A serine at the start of a helix, set between an aspartate and a leucine, is the signature residue of this target, an acyl carrier protein from Actinomycetes. In proteins of this family, that serine receives the phosphopantetheine arm that holds the acyl chain.

The target's sequence is: MSETPWPAAFADILARHLPLAEGPVPGDAALSDLGLDSLGTVSLVMELEDSLDIAIPDELLVAETFHTAATLWAATSDLLARA

The binder is a nanobody, and it starts as: QVQLVESGGGLVQAGDSLRLSCAASGRRYSVFDMAWFRQAPGKEREFVAAILSSGGSTYYADSVRGRFTISKDNAKNTVNLRMNSLKSEDTAIYYCAAILLLDPDALDAESEYLYWGQGTQVTVSS

Predicted structure:
């Protein structure tokens, strides 16, 4: 069993916005391949901010941030550490 | 919510130039990629041009490439479409639209655009 580097809360939020994912999300899989689109990205940002009590700065709303679960976690974990 | 308001439409003659503006406001308006679409009477709405919020990359439909220029004015929070060498085929209602993280391979995916303006009429007489 592969331990993810992120909490279950993050994993649950992410999976709700990936309609093509069929199980645990691999850290290196492109989120767009798992069905993340523009509308889904907006919804994901809102849910992450609300559920994790963080504010994602505008400069992080770039394609690299939402490329994979690993890149998204790197961005959100940094914000959580500063909160 | 982002609000988009188009302006600058009007009646012009073929060969004339026209500049459309789209004023953006609301929560996080500056992070959205912006596009222009147009709809001629009796036709489907079609992609015209887009500009990315980050880096300023631009994209154009083949029918307007070389004639139209999309640009941003960050001081006024507007996205502009300069239309040169207008043709009667350019007659349409022009809509401004906003999308997060625009996919260059799916520029015309209208359902992905989250916010739309009410449109501005451009009429090109021959």
């Amino acid at each position: 069993m592969s331990e993810t580097p992120w909490p279950a809360a993050f994993a649950d939020i992410l999976a709700r916005h990936l309609p093509l994912a069929e199980g645990p999300v691999p850290g290196d899989a492109a989120l767009s391949d798992l069905g993340l689109d523009s509308l889904g990205t907006v919804s994901l940002v809102m849910e992450l901010e609300d559920s994790l009590d963080i504010a994602i700065p505008d400069e992080l709303l770039v394609a690299e941030t939402f490329h994979t679960a690993a890149t998204l976690w790197a961005a959100t974990s940094d914000l959580l550490a500063r909160a | 919510q982002v609000q988009l308001v188009e302006s600058g439409g009007g009646l012009v003659q073929a060969g004339d130039s026209l500049r459309l503006s789209c004023a953006a406001s609301g929560r996080r308006y500056s992070v959205f990629d912006m596009a222009w679409f147009r709809q001629a009477p009796g036709k489907e709405r079609e992609f015209v041009a887009a500009i990315l919020s980050s880096g300023g990359s631009t994209y154009y439909a083949d029918s307007v490439r070389g004639r139209f220029t999309i640009s941003k004015d960050n001081a006024k929070n507007t996205v502009n479409l300069r239309m040169n060498s207008l043709k009667s085929e350019d007659t349409a209602i022009y809509y401004c639209a906003a999308i997060l993280l625009l996919d260059p391979d799916a520029l015309d995916a209208e359902s992905e655009y989250l916010y739309w303006g009410q449109g501005t009429q451009v009429t090109v007489s021959s």

Numbering runs sequentially along each chain and follows no antibody scheme. Every structure and every effect on binding described here comes from computation, with no experiment behind it. Each design is built on the best so far, the incumbent, and compared with it. Changes always refer to the nanobody.

## Positions 30 and 99

What happens with Ser30Arg in CDR1 and Ile99Pro in CDR3? The starting design has no reliable placement on the target, so neither original residue has a known partner.

The design ranks worse, and the start remains the incumbent. The variant cannot be placed reliably either, leaving no contacts to explain the result.

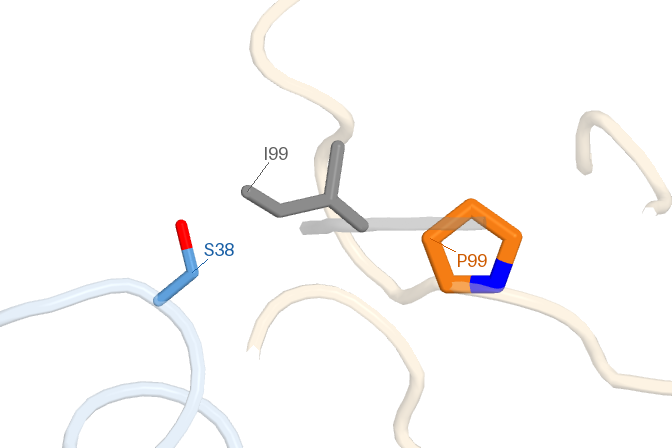
Ile99Pro is shown near target Ser38, with the old side chain gray, the new one orange and target residues blue. Here and below, any dashes link polar atoms that lie close in one sampled model; some don't hold up in repeat predictions, and the text doesn't count them.

## Positions 32 and 114

What about Phe32Tyr in CDR1 with Leu114Ala in CDR3, again at positions with no established contacts?

The modelled interaction gets stronger, and this design becomes the incumbent. A pose now emerges, in which Ala114 grazes target Leu39 and Tyr32 has no consistent partner. A smaller side chain at 114 may let the target approach more closely, but the two changes cannot be separated.

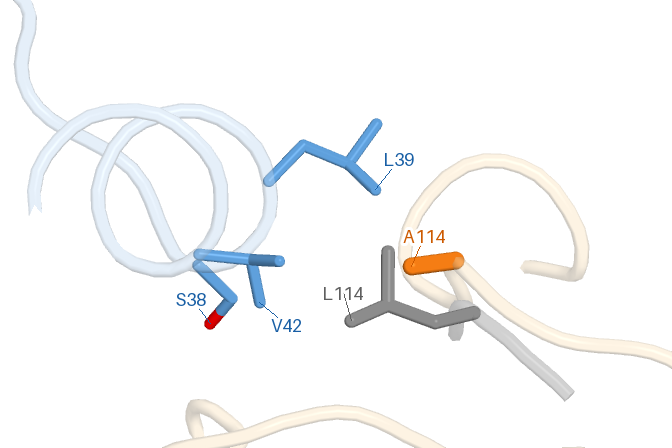
Leu114Ala is shown with target Ser38, Leu39 and Val42.

## Positions 103 and 112

How does CDR3 respond to Asp103Glu and Glu112Lys? Asp103 brushes target Ser38, while Glu112 brushes Ser38 and Leu39.

The ranking hardly moves, so the incumbent stays. Lys112 forms a salt bridge with target Asp37, Glu103 still only skims Ser38, and the nanobody's Gln1 loses contact with target Met46. The new bridge may be offset by that loss, or by the cost of stripping water from charged groups.

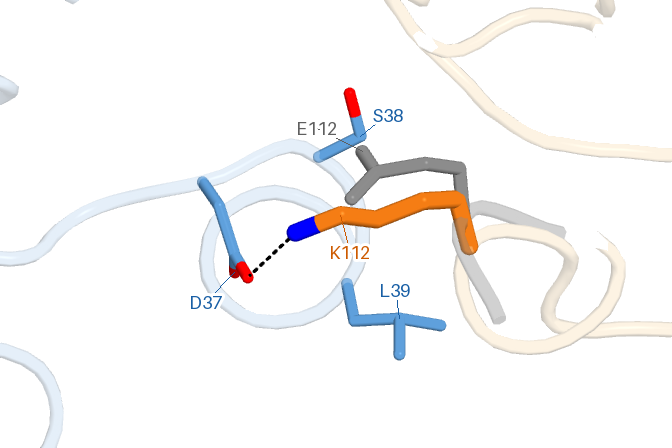
Glu112Lys is shown with target Asp37, Ser38 and Leu39.

## Position 108

What does Asp108Gly do? This CDR3 aspartate has no lasting contact with the target.

Predicted affinity is essentially unchanged, and the change is not kept. Gly108 makes no contact either, which suggests that the position tolerates losing both its charge and its side chain.

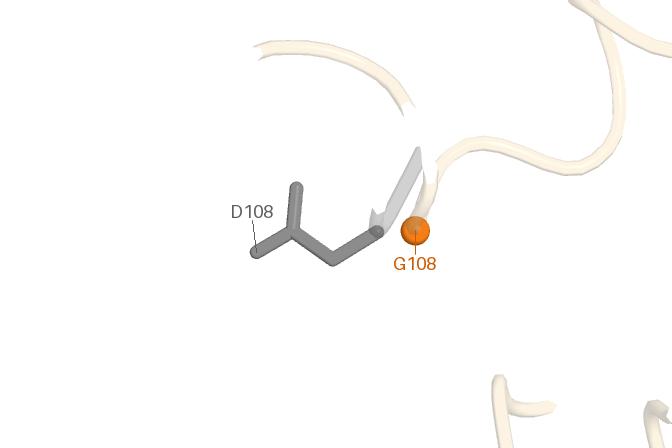
Asp108Gly is shown, with no target residue close enough to draw.

## Position 28

What follows from Arg28Val in CDR1? The arginine forms a salt bridge with target Glu49, hydrogen-bonds to the backbone of Ile56 and lies against Leu61.

This design is far less likely to bind, by the model, and is dropped. It no longer has a dependable pose. Valine is short, uncharged and has no side-chain hydrogen-bond donor, so the likely cause is the loss of an anchor that needs arginine's reach and charge.

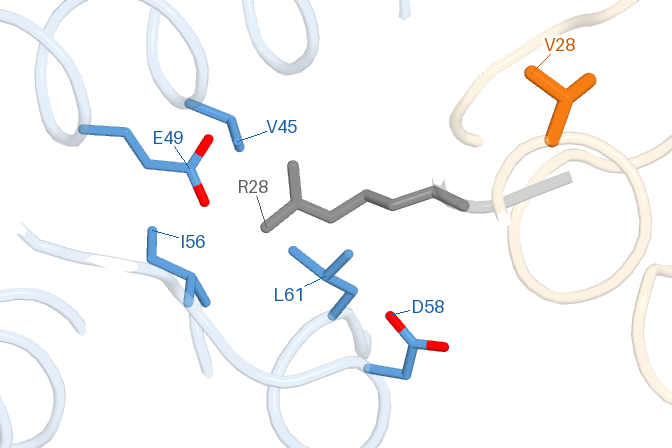
Arg28Val, laid onto the earlier design's pose, is shown with target Val45, Glu49, Ile56, Asp58 and Leu61.

## Position 99

And if CDR3 receives Ile99Thr? Isoleucine here rests against target Ser38 and Leu39.

The change is expected to enhance affinity greatly, giving a new incumbent. Thr99 keeps the contact with Ser38 and gives up Leu39. Nearby, the backbone of the nanobody's Leu100 gains a hydrogen bond to Ser38, and Glu112 moves against target Asp37 despite their like charges. Threonine is branched like isoleucine but smaller and more polar, which plausibly lets the loop settle around the serine.

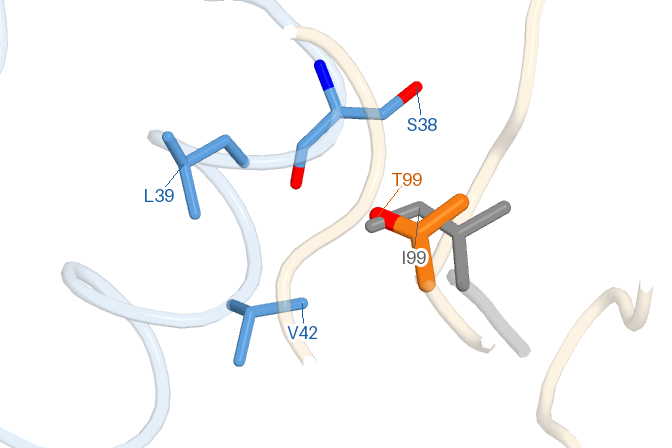
Ile99Thr is shown with target Ser38, Leu39 and Val42.

## Position 27

What comes of reversing a CDR1 charge with Arg27Glu? Arg27 has a salt bridge to target Glu49.

The design ranks about level with the incumbent, which is retained. Glu27 sits near Glu49, negative beside negative, with no evident penalty. This bridge therefore seems dispensable, perhaps because water screens the charges. Arg27 and Arg28 share a partner yet appear to differ greatly in importance.

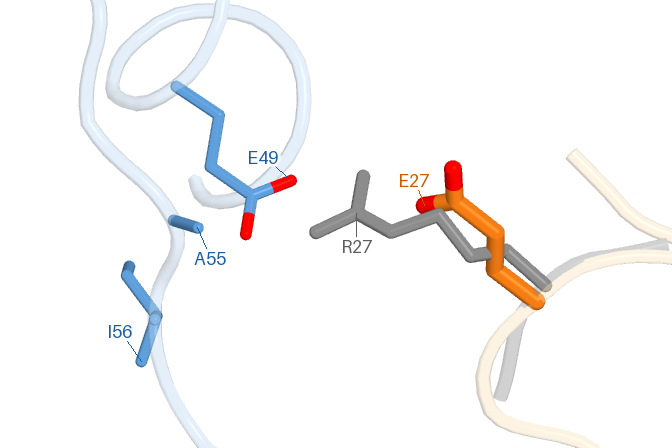
Arg27Glu is shown with target Glu49, Ala55 and Ile56.

## Positions 27 and 32

How do Arg27Trp and Tyr32Thr fare together in CDR1? Arg27 pairs with target Glu49, and Tyr32 has no regular contact.

The modelled interaction gets much weaker, and neither change is kept. Trp27 only grazes target Val42, while Thr32 finds no partner. The nanobody's Tyr29 now reaches target Glu49 and Leu61, and its Ser30 backbone bonds to Asp58, but Arg28 leaves Leu61 and Glu112 comes away from Asp37.

Since glutamate is tolerated at 27, the lost salt bridge is an unlikely explanation. Tryptophan's bulk, or the missing ring at 32, may instead rearrange the loop.

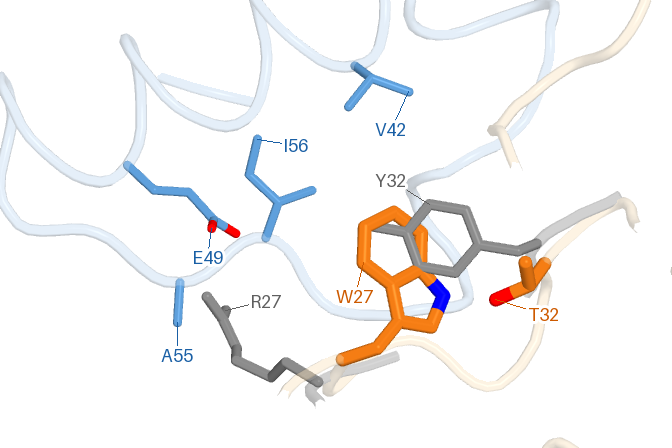
Arg27Trp and Tyr32Thr are shown with target Val42, Glu49, Ala55 and Ile56.

## Positions 28 and 34

What is the effect of Arg28Thr with Met34Ala, both in CDR1? In this incumbent, Arg28 bridges to target Glu49 and Asp58, bonds to the Ile56 backbone and leans on Leu61. Met34 has no steady partner on the target.

The pair is expected to reduce affinity sharply and is discarded. Thr28 manages only a hydrogen bond to Asp58, and Ala34 contacts nothing on the target. The nanobody's Arg27 moves to Asp58 and Leu61, and its Leu100 also meets Leu61, while Thr99 and Glu112 lose contacts around target Asp37 and Ser38. As with valine, a short neutral residue seems unable to replace Arg28, although Met34Ala may contribute.

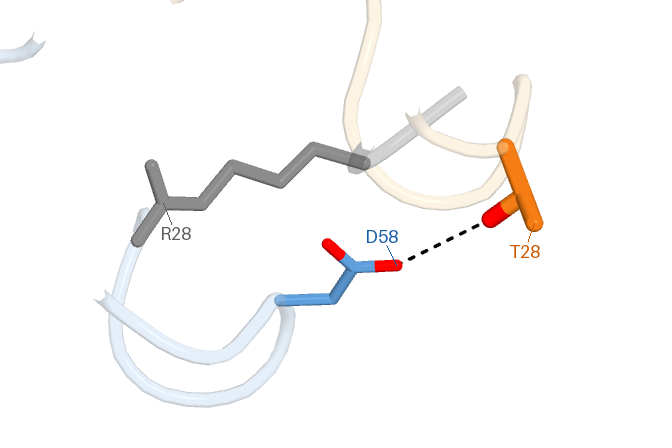
Arg28Thr is shown with target Asp58, the old binder laid onto the new pose.

## Position 112

What does Glu112Thr bring to CDR3? The glutamate presses against target Asp37 and Ser38, close to the former's negative charge. It hydrogen-bonds to the Ser38 backbone, and its own backbone bonds to that of Leu39.

By the model, binding is about as likely as before, so the incumbent holds. Thr112 has only glancing contact with Ser38 and Leu39. Relief from charge repulsion may balance the lost hydrogen bonds, or the position may simply contribute little, as the lysine design also suggests.

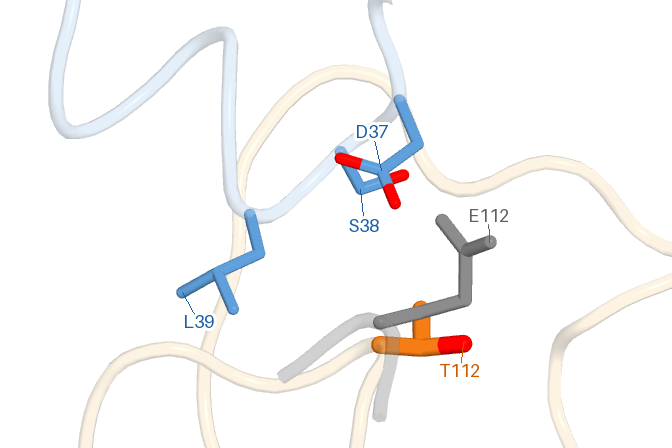
Glu112Thr is shown with target Asp37, Ser38 and Leu39.

## Positions 100 and 115

Where do Leu100Tyr and Tyr115Glu lead? Both original CDR3 residues lie against target Val42, and the Leu100 backbone bonds to Ser38.

The design ranks worse and is set aside. Tyr100 keeps the backbone bond and spreads over target Thr41, Val42, Val45 and Leu61, and the nanobody's Leu101 also reaches Leu61. However, Glu115 loses touch with the target, and Glu112 no longer rests on Ser38. Glutamate is a poor partner for valine, so uncovering Val42 may outweigh the wider contact, though the ring at 100 could itself be costly.

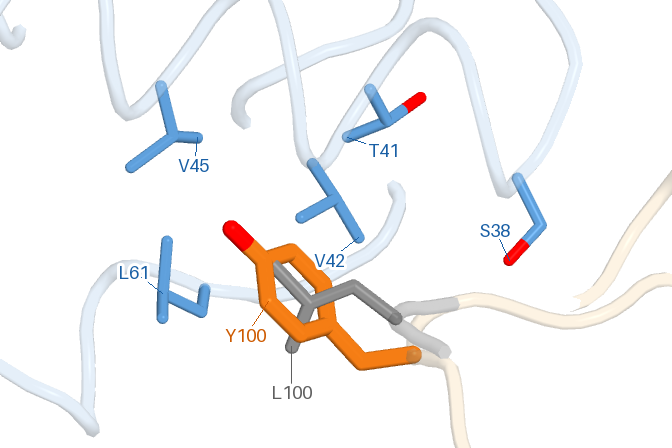
Leu100Tyr is shown with target Ser38, Thr41, Val42, Val45 and Leu61.

## Positions 100 and 102

What about Leu100Phe alongside Leu102Pro in CDR3? Leu100 bonds to target Ser38 through its backbone and covers Val42, while Leu102 just skims Ser38.

The model makes this design far less likely to bind, and the incumbent stands. No trustworthy pose remains. Proline restricts the backbone and removes an amide hydrogen, which could disrupt the stretch around Ser38. An aromatic ring at 100 has also featured in both setbacks there, so either change may be responsible.

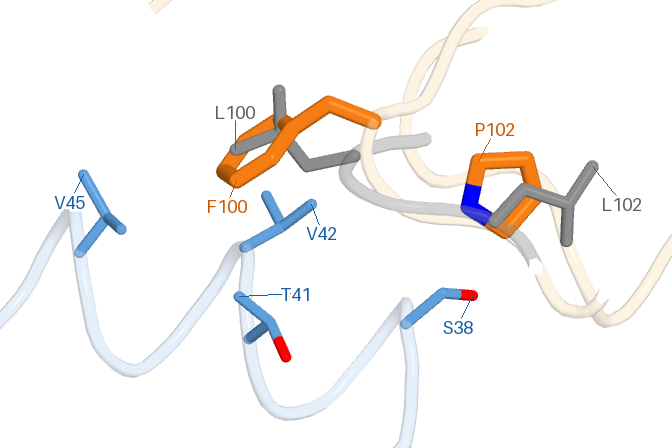
Leu100Phe and Leu102Pro are shown with target Ser38, Thr41, Val42 and Val45.

## Positions 101 and 113

How does the interface take Leu101Tyr and Tyr113Ile in CDR3? Leu101 nestles against target Val62, Ala63 and Phe66, and Tyr113 lightly touches Leu39.

A large reduction in affinity is expected, and both changes are left behind. The model cannot settle on a placement. Tyrosine may be too large or too polar for the hydrophobic patch that leucine fills, although Tyr113 could also be supporting the loop's shape.

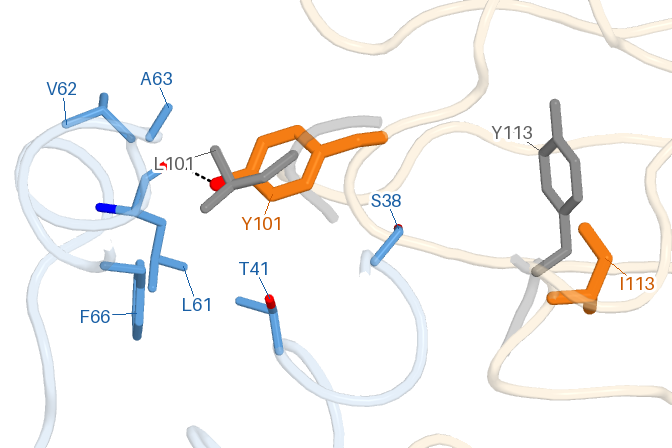
Leu101Tyr and Tyr113Ile are shown with target Ser38, Thr41, Leu61, Val62, Ala63 and Phe66.

## Position 102

What happens with Leu102Met alone? This CDR3 leucine makes only slight contact with target Ser38.

The modelled interaction becomes much weaker, so leucine stays. Met102 gains a backbone hydrogen bond to Ser38 and lies against target Thr41 and Ala63. Meanwhile, the nanobody's Leu101 loses Val62 and Phe66, and Thr99 loses Ser38. Methionine apparently makes its contacts by displacing more valuable neighbours. Together with the proline design, this suggests that position 102 helps hold the loop in place.

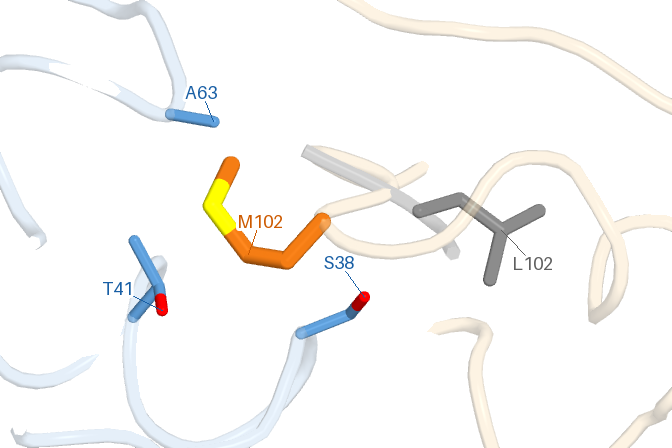
Leu102Met is shown with target Ser38, Thr41 and Ala63.

## Positions 29 and 108

What results from Tyr29Phe in CDR1 combined with Asp108Gly in CDR3? Neither original residue has a persistent contact with the target.

This design ranks better and takes over as the incumbent. The new residues have no persistent contacts either, so the gain has no direct explanation at the interface. Asp108Gly alone was neutral, which hints at Tyr29Phe or the combination, but that comparison used an earlier incumbent.

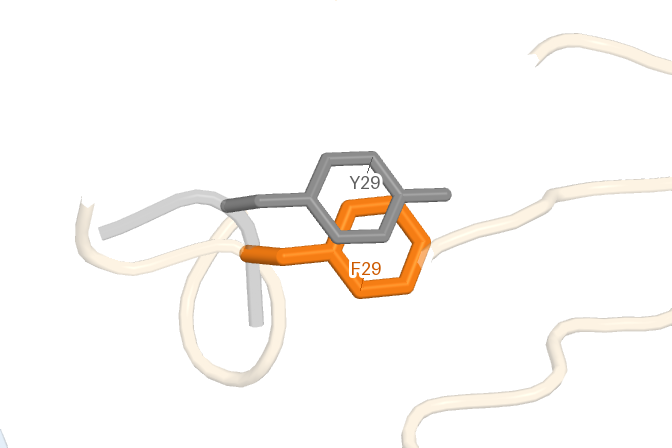
Tyr29Phe is shown, with no target residue near enough to draw.

## Position 106

What does a hydroxyl do in Ala106Ser? This CDR3 alanine has no regular partner on the target.

The modelled interaction is about as strong as before, and alanine is kept. Ser106 also stays clear of the target, so its hydroxyl presumably has nothing to add.

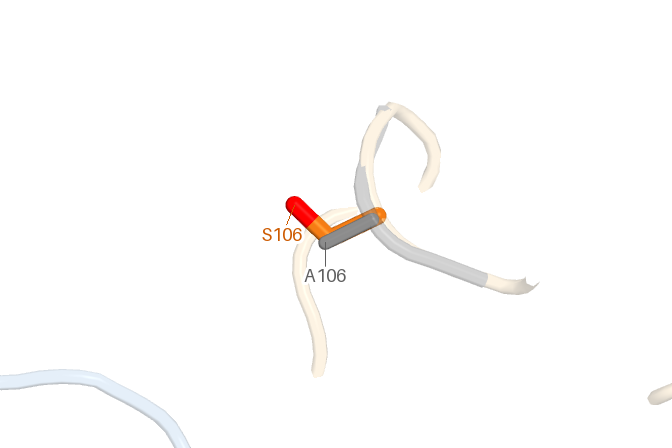
Ala106Ser is shown, with no target residue within drawing range.

## Positions 114 and 115

How do Ala114Pro and Tyr115Phe fare at the end of CDR3? Both original residues sit against target Val42.

The design is less likely to bind, by the model, and the incumbent remains. Both new residues still meet Val42, and Pro114 adds Leu39, so the contacts do not account for the decline. Proline may strain the backbone, or the tyrosine hydroxyl may be useful.

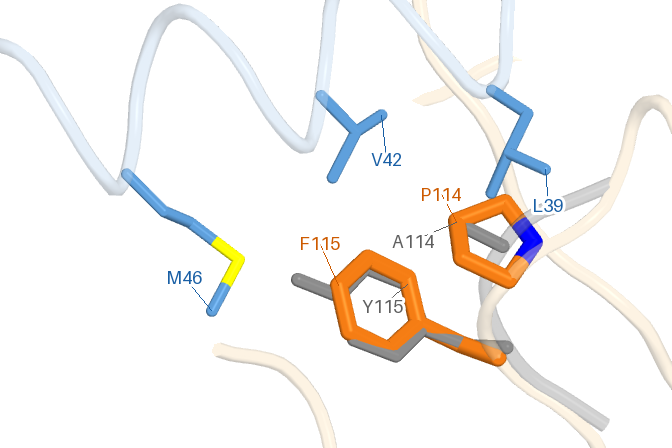
Ala114Pro and Tyr115Phe are shown with target Leu39, Val42 and Met46.

## What the target wants

The best design carries Tyr29Phe, Phe32Tyr, Ile99Thr, Asp108Gly and Leu114Ala. It ranks far better than the start, and its predicted interface is moderately confident.

Its sequence is: QVQLVESGGGLVQAGDSLRLSCAASGRRFSVYDMAWFRQAPGKEREFVAAILSSGGSTYYADSVRGRFTISKDNAKNTVNLRMNSLKSEDTAIYYCAATLLLDPDALGAESEYAYWGQGTQVTVSS

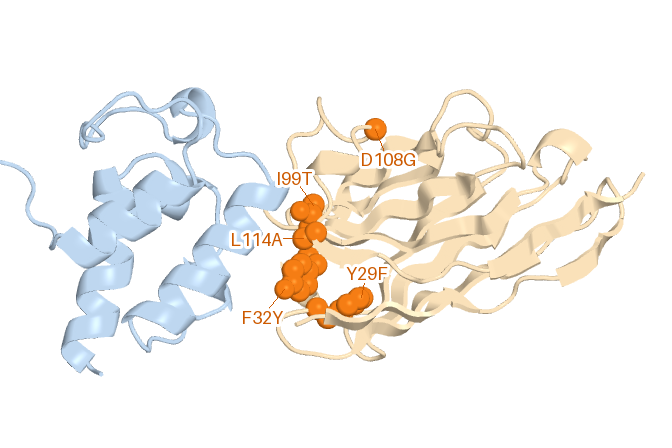
The whole final complex is shown with the target pale blue, the binder pale orange and side chains that differ from the start as orange spheres.

The predictions favor a long, positive side chain at nanobody position 28, where arginine joins target Glu49 and Asp58, the Ile56 backbone and Leu61. Neighbouring Arg27 and Val31 also touch this acidic region, but the charge at 27 appears optional.

Around target Ser38, they favor a small polar threonine at 99, followed by leucines at 100, 101 and 102 whose backbones hydrogen-bond to the serine. Leu100 covers target Val42, helped by the small Ala114 and aromatic Tyr115, while Leu101 fills the hydrophobic patch of Val62, Ala63 and Phe66. Position 112, though closely engaged, appears tolerant, as do the outlying 106 and 108.

The predictions argue against short neutral residues at 28 and methionine at 102. With less certainty, because these changes came in pairs, they also disfavor tryptophan at 27, aromatic rings at 100 or 101, glutamate at 115 and proline at 99, 102 or 114. Above all, they favor keeping Arg28 and the leucine stretch seated over adding contacts that displace them.